Engineer: A methionine juts from a helix at this site, with nonpolar neighbors around it and an acidic, cysteine-bearing stretch nearby. The target is the NIF system FeS cluster assembly NifU C-terminal domain-containing protein from a Dehalococcoidia bacterium, possibly just one domain of it.

Target sequence: MTTNTDPGIDNILRNVQVVAASEGGSIEFIEAAGSKLVIEYTPGVNEECPECVPTHDLIKMMMKTSVSVHAPYITEIEVR

Starting nanobody, numbered sequentially rather than by an antibody scheme: QVQLVESGGGLVQAGGSLRLSCAASGRTRSLIPVGWFRQAPGKEREFVAAILGFNGITYYADSVKGRFTISRDNAKNTVYLQMNSLKPEDTAVYYCAASHKLKRVNDEDYYSYWGQGTQVTVSS

Co-folded model of the target and the binder:
């Protein structure tokens, strides 16, 4: 489990995790420090459809769309 | 690896309503935007609305805000476009589109999968 106590960030992570896991990946909360959110994304593998596997850039964009609603104080997102 | 099928088009009088459906099949769990575009005769195809499946956030073209509502039913893998207060200028072929990528939801170039389209005709 994460050390995050912000329910908005928890909501974001749950929603993004559904997509990440759809192709065998996973999301891990690293930290939320001030206005910066850091997570780690471990992609899965899909040999039949490599383009179906979310990229780090896609995960970052999905989180960007979500923070404006659920955690607007976050202005910087790092996806490791 | 994704198929999209639109339905619900037809002929309606100005001021009327229609609901379009876009049923998705295949690798739908990793689709991020699902959207609607439309093309009137002699015009370029234009963005209408989009929804992000994972967080439910919606986007609308200015010309349809307040009249059209996009929604989803994840259990049916179906996205809906409720069109109210229809005007003759809404007459077009409406296309459903989707992608595994998220860049600009209003740019048709970032959508990988397209339906065959459904005709909407609004008479005066």
């Amino acid at each position: 489990m994460t050390t995050n106590t912000d329910p908005g960030i928890d909501n974001i992570l749950r929603n993004v995790q559904v997509v990440a896991a759809s192709e065998g990946g996973s999301i891990e909360f690293i930290e939320a420090a001030g206005s910066k959110l850091v997570i780690e994304y471990t992609p899965g593998v899909n040999e039949e459809c490599p383009e179906c596997v979310p990229t780090h850039d896609l995960i970052k964009m999905m989180m960007k769309t979500s923070v404006s609603v659920h955690a607007p104080y976050i202005t910087e997102i790092e996806v490791r | 690896q994704v198929q999209l099928v639109e339905s619900g088009g037809g002929l309606v009088q100005a001021g009327g309503s229609l609901r379009l459906s876009c049923a998705a099949s295949g690798r739908t769990r990793s689709l991020i935007p699902v959207g609607w575009f439309r093309q009137a005769p002699g015009k370029e195809r234009e963005f209408v609305a989009a929804i992000l499946g994972f967080n439910g956030i919606t986007y609308y073209a200015d010309s349809v805000k307040g009249r059209f509502t996009i929604s989803r039913d994840n259990a049916k893998n179906t996205v809906y476009l409720q069109m109210n207060s229809l005007k003759p200028e809404d007459t077009a072929v409406y296309y459903c589109a989707a992608s595994h990528k998220l860049k600009r939801v209003n740019d048709e170039d970032y959508y990988s999968y397209w339906g065959q389209g459904t005709q909407v005709t609004v008479s005066s």

Analyst: That methionine is the target's M62. Every structure and outcome here is a computed view of the interface, not a laboratory measurement.

Engineer: Would R29L, in the binder's CDR1, tighten or loosen the grip on the target?

Analyst: Loosen it sharply, by prediction. R29 only grazes the target's S22, yet with leucine no reliable pose emerges. That slim contact doesn't explain so large a loss.

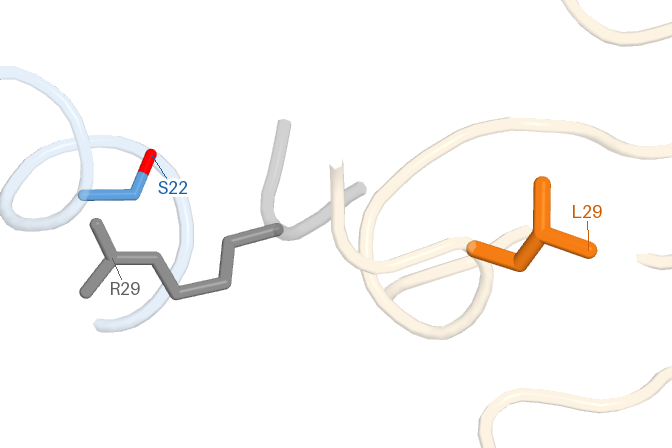
R29L overlaid on the earlier pose near S22, with the old side chain gray, the new one orange and target residues blue. Dashes in these pictures mark polar contacts in a single prediction; the text follows the consensus of the predictions, so the two can differ.

Engineer: Give a verdict on R27K, also in CDR1: tighter, looser or the same?

Analyst: About the same predicted binding, so the starting design remains the running best. R27 forms a salt bridge with the target's E23 and rests against its C52. Lysine keeps only the C52 contact, while the binder's R29 settles against the target's S22. That particular salt bridge seems dispensable.

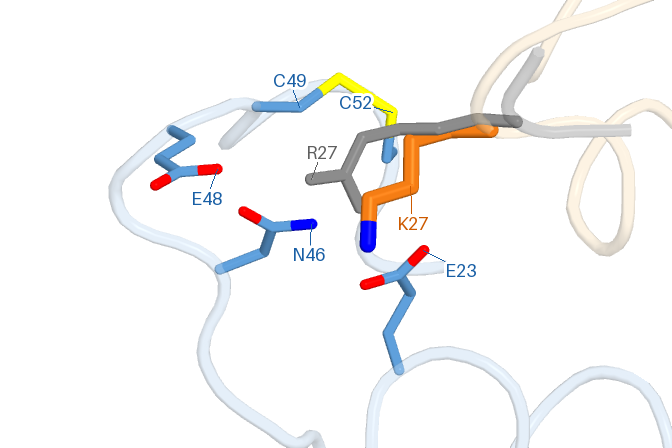
R27K with the target's E23, E48 and C52.

Engineer: How's binding affected by R27I?

Analyst: Very negatively, in the prediction. The variant has no dependable pose, so neither old contact can be traced. Since lysine is tolerated, I infer that this acidic region suits a long, positive side chain better than a short, branched hydrocarbon.

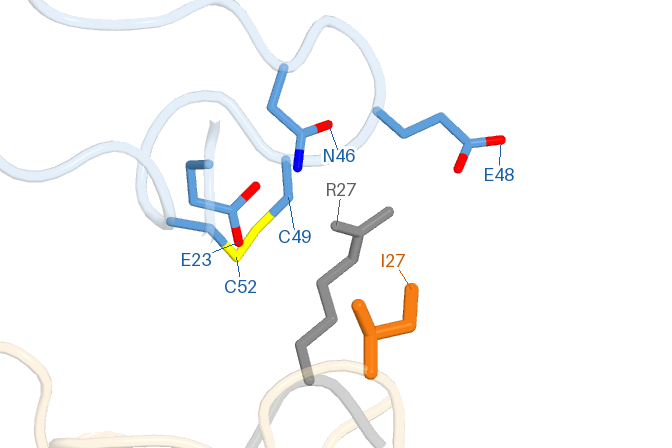
R27I overlaid on the earlier pose near the target's E23, E48 and C52.

Engineer: Would L52R, in the binder's CDR2, tighten or loosen the grip?

Analyst: The prediction is a much looser grip. L52 lies against T65 on the target's helix, and with arginine the placement becomes uncertain. A long, charged group may fit poorly where leucine can meet threonine's methyl.

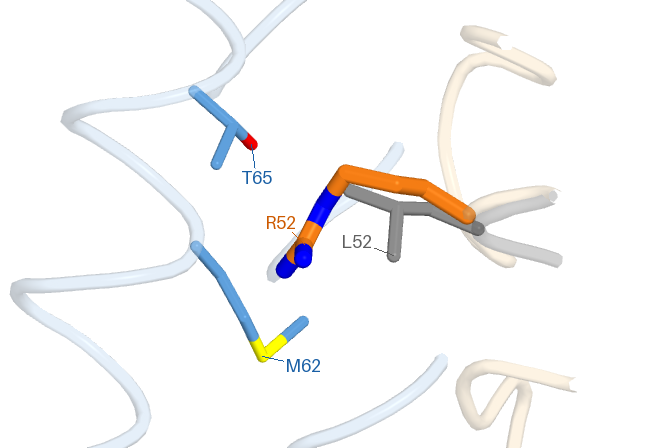
L52R overlaid on the earlier pose beside the target's M62 and T65.

Engineer: And the verdict on L52N?

Analyst: Far looser, as modelled, with no convincing pose. Asparagine is near leucine's size and uncharged, which suggests that the contact with the target's T65 calls for a nonpolar surface.

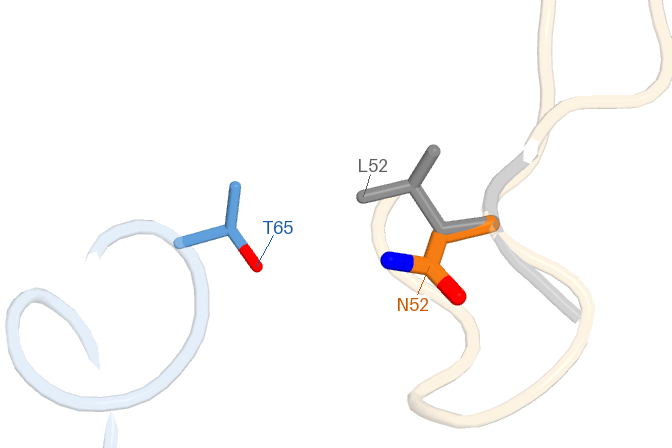
L52N overlaid on the earlier pose beside the target's T65.

Engineer: What does L52S do to binding?

Analyst: It is predicted to weaken it greatly, again without a settled pose. Serine offers little to cover the target's T65. Large, medium and small polar replacements all fare badly, so leucine's hydrophobic bulk is probably what counts.

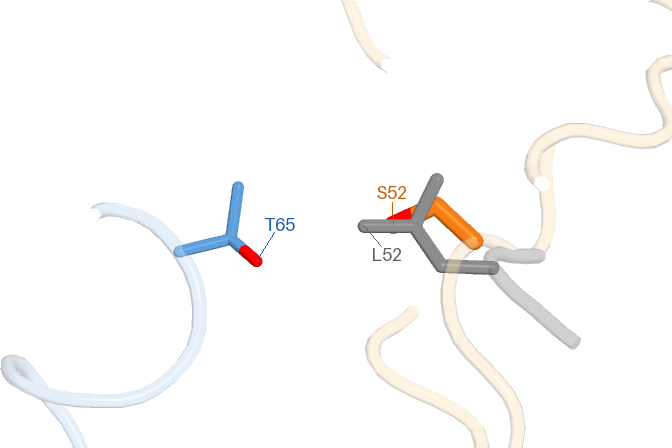
L52S overlaid on the earlier pose beside the target's T65.

Engineer: Would R29L together with F54Y, in CDR2, tighten or loosen the grip?

Analyst: Loosen it a great deal, going by the prediction. F54 nestles among the target's N15, V16, V19 and M62, and R29 skims its S22, but the variant can't be placed reliably. R29L does that alone, so this says little about tyrosine.

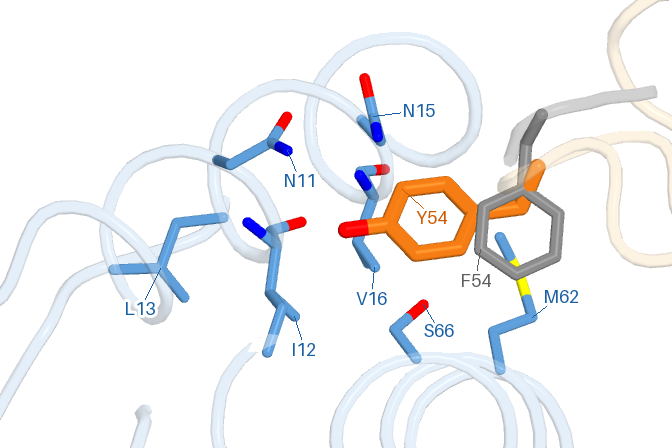
F54Y from this variant, overlaid on the earlier pose near the target's N15, V16 and M62.

Engineer: Your verdict on F54Y with K101R, in CDR3?

Analyst: Much looser predicted binding. Beforehand, F54 occupies its mostly nonpolar patch and K101 just brushes the target's L58. Afterward there is no trustworthy pose, and the two substitutions can't be judged separately.

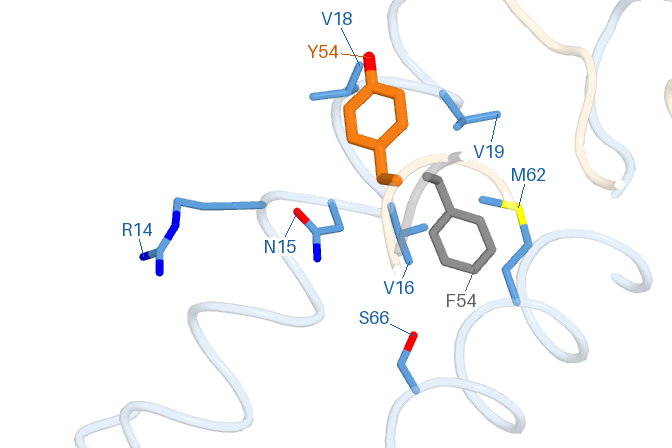
F54Y from this variant, overlaid on the earlier pose near the target's V16, V19 and M62.

Engineer: How's binding affected by F54Q?

Analyst: The computed effect is strongly negative, with no stable placement. Glutamine trades a flat, nonpolar ring for a flexible amide, presumably a poor partner for the target's V16, V19 and M62.

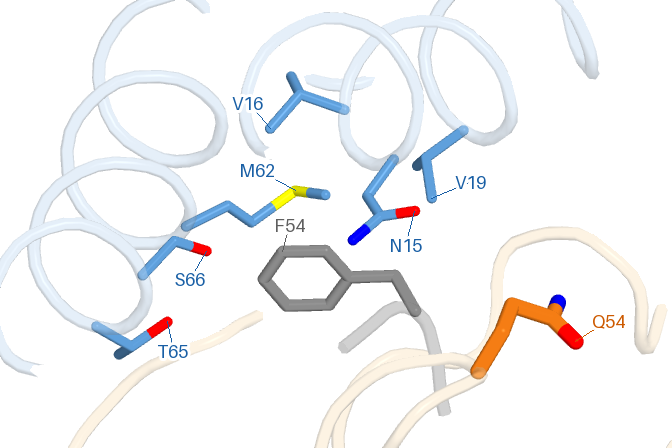
F54Q overlaid on the earlier pose among the target's N15, V16, V19 and M62.

Engineer: Would I32V, in CDR1, tighten or loosen the grip?

Analyst: Tighten it, by prediction, and this variant becomes the running best. I32 touches the target's V19, L58 and M62, while valine keeps the latter two. The binder's F54 also loses V19, but its S30 gains the target's P54. Trimming one carbon may let the loop seat more comfortably while staying hydrophobic.

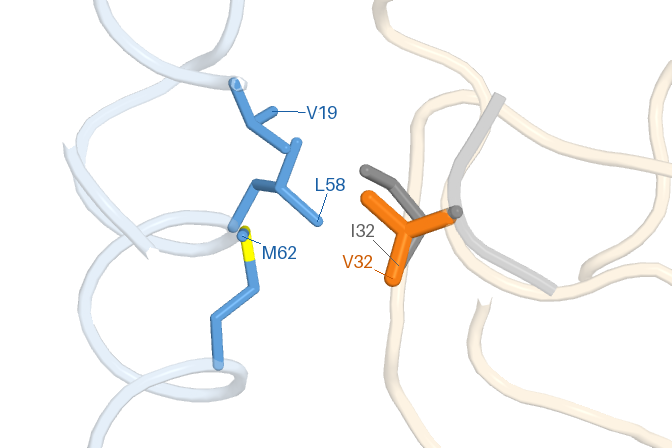
I32V with the target's V19, L58 and M62.

Engineer: Give a verdict on H100Y, in CDR3.

Analyst: Tighter, as modelled, so it joins V32 in the running best. Histidine and tyrosine both lie against the target's E51 and C52. The larger ring may cover them better, though the unchanged contacts don't establish why.

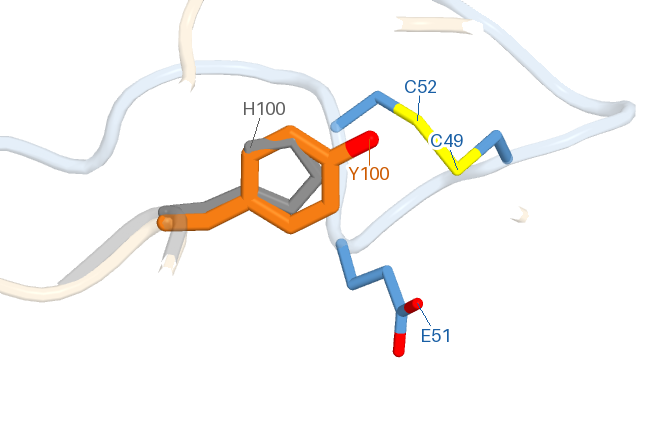
H100Y with the target's C49, E51 and C52.

Engineer: How's binding affected by G53L, in CDR2, together with K101R?

Analyst: Very positively, in the prediction, and both enter the running best. Binder position 53 makes no lasting target contact as glycine or leucine. Where K101 grazes the target's L58, arginine hydrogen-bonds to the backbone of its E51 and V53 and leans on its T55. Arginine's several donors suit backbone carbonyls, but this variant can't divide the credit between the substitutions.

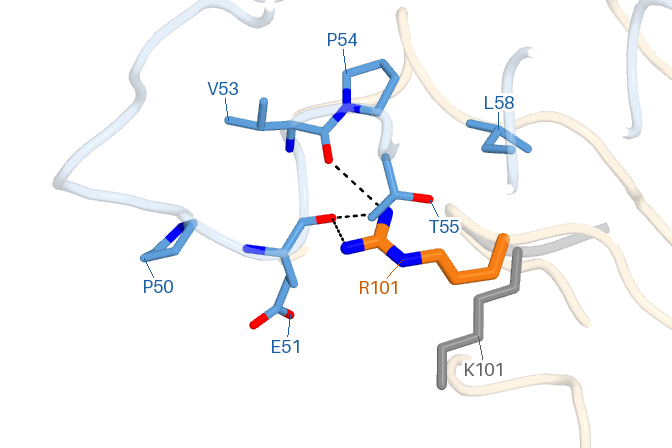
K101R with the target's E51, V53, T55 and L58.

Engineer: Would R101G tighten or loosen the grip?

Analyst: It is expected to loosen it. The backbone hydrogen bonds and T55 contact go, leaving a faint touch on the target's L58. The binder's S30 also loses the target's P54, and its K103 loses a salt bridge to the target's D57. With L53 still present, this suggests arginine itself contributes, so it stays.

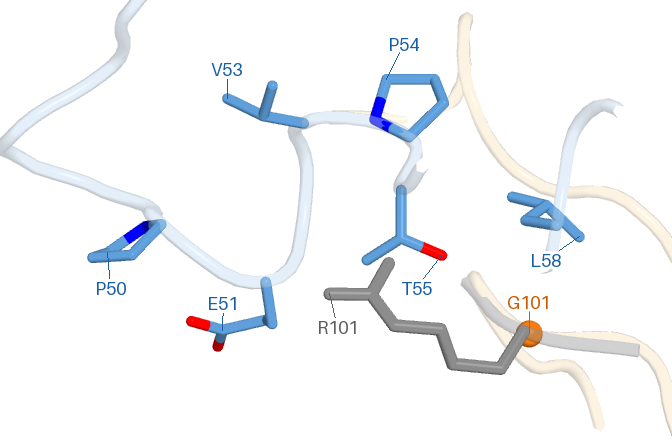
R101G with the target's E51, V53, T55 and L58.

Engineer: Tighter, looser or the same for L102I, in CDR3?

Analyst: Far looser, by prediction. Leucine rests on the target's M61, whereas isoleucine touches L58, M61 and M62. Despite that wider contact, the binder's K103 loses its salt bridge with the target's D57. Branching next to the backbone may shift the loop enough to break the pair.

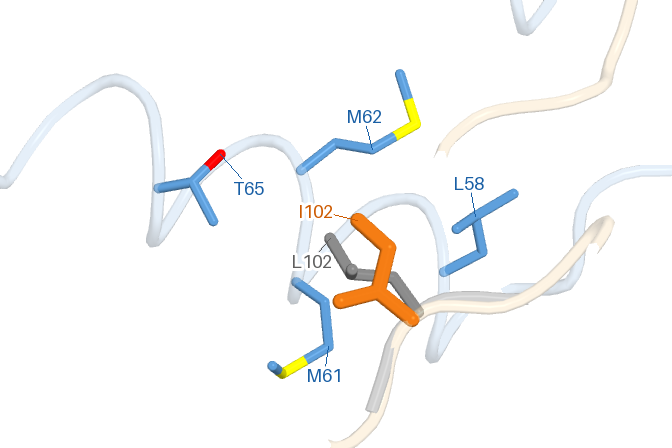
L102I with the target's L58, M61 and M62.

Engineer: How does F54Y alone affect binding in the running best?

Analyst: The modelled effect is heavily negative. Here F54 contacts the target's N15, V16, V19 and M62. Tyrosine keeps the last two and hydrogen-bonds to the target's T65 and M62 backbone, but gives up N15 and V16. The binder's Q1, S30 and I57 also lose contacts with the target's E48, P54 and T65, respectively. The hydroxyl seems to draw the ring out of position, at a cost its new bonds don't repay.

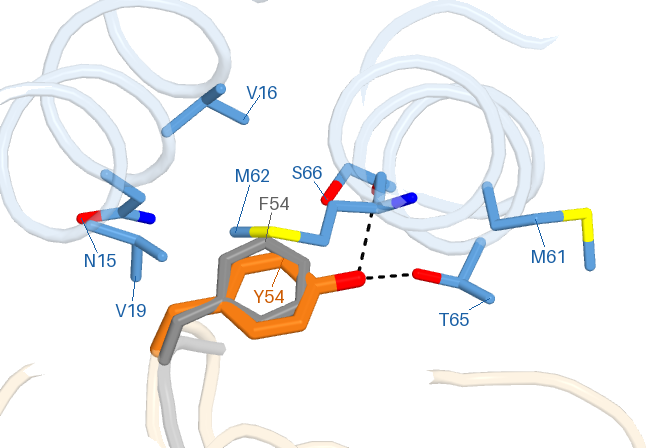
F54Y with the target's N15, V16, V19, M62 and T65.

Engineer: Would Y100L tighten or loosen the grip?

Analyst: Loosen it greatly, in the prediction. Leucine keeps the target's C52 but loses E51. The binder's R27 comes off the target's C49 and C52, and its Q1 loses a hydrogen bond to the E48 backbone. A new bond from the binder's S30 to the target's S22 doesn't compensate. A ring at position 100 may help organize this whole corner.

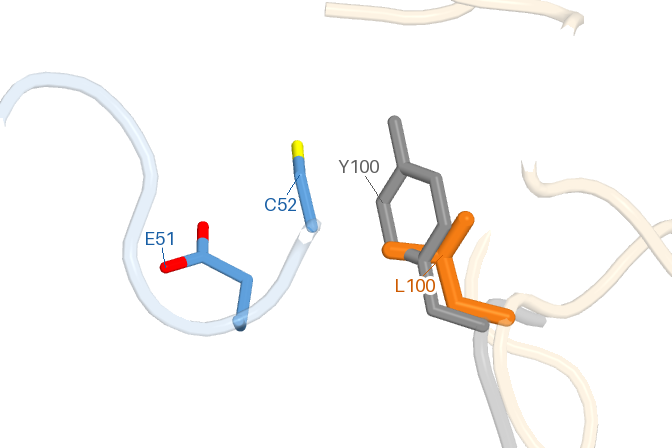
Y100L with the target's E51 and C52.

Engineer: What's the verdict on F54V?

Analyst: Much looser predicted binding, with no credible pose. Valine is nonpolar but probably too short to span from the target's N15 and V16 to M62. Taken with glutamine and tyrosine, it suggests that both shape and nonpolar character matter.

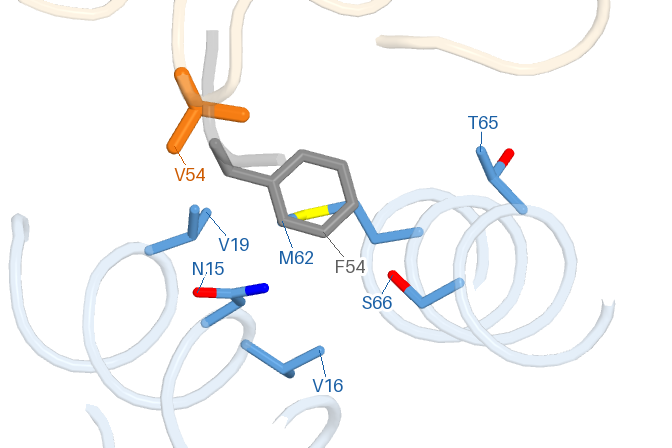
F54V overlaid on the earlier pose among the target's N15, V16, V19 and M62.

Engineer: How's binding affected by S30T, in CDR1?

Analyst: Very negatively, as computed. Both side chains touch the target's P54, and a hydrogen bond to its C52 backbone persists, but the pose moves. The binder's R29 gains the target's S22, and F54 gains its L58 and M61. Meanwhile the binder's R27, V32 and L52 lose the target's C49, M62 and T65, respectively. There may be no room for the extra methyl.

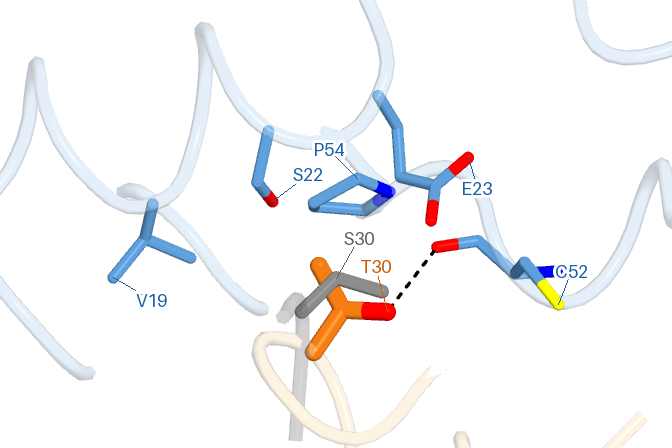
S30T with the target's S22, C52 and P54.

Engineer: Which design comes out best overall?

Analyst: The one carrying I32V, G53L, H100Y and K101R. It is predicted to bind far better than the start, with a confidently modelled interface.

Final sequence: QVQLVESGGGLVQAGGSLRLSCAASGRTRSLVPVGWFRQAPGKEREFVAAILLFNGITYYADSVKGRFTISRDNAKNTVYLQMNSLKPEDTAVYYCAASYRLKRVNDEDYYSYWGQGTQVTVSS

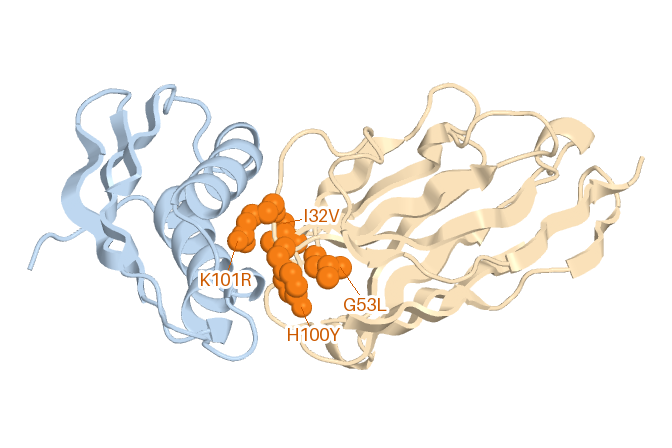
The final complex, with the target pale blue, the binder pale orange and side chains that differ from the start as orange spheres.

Engineer: So what does this target want from a binder?

Analyst: On the target's helices, the predictions favor closely fitted nonpolar side chains: the binder's F54 against V16, V19 and M62, its V32 against L58 and M62, its L52 on T65 and its L102 on M61. Polar links accompany them, from the binder's N55 to the target's T65 and S66, and from its K103 to D57.

Along the target's stretch from E48 to T55, they favor an aromatic ring at binder position 100, arginine at 101 to reach the backbone, and a small serine at 30. Position 27 suits a long, positive side chain, and its arginine ends up paired with the target's E48. The binder's L53 is retained, though its own contribution is unknown.

In the binder, the predictions argue against polar residues at 52, tyrosine, glutamine or valine at 54, glycine at 101, aliphatic replacements at 27, 29 and 100, and branching beside the backbone at 30 and 102. Extra contacts at one residue tend not to help when they cost others their hold.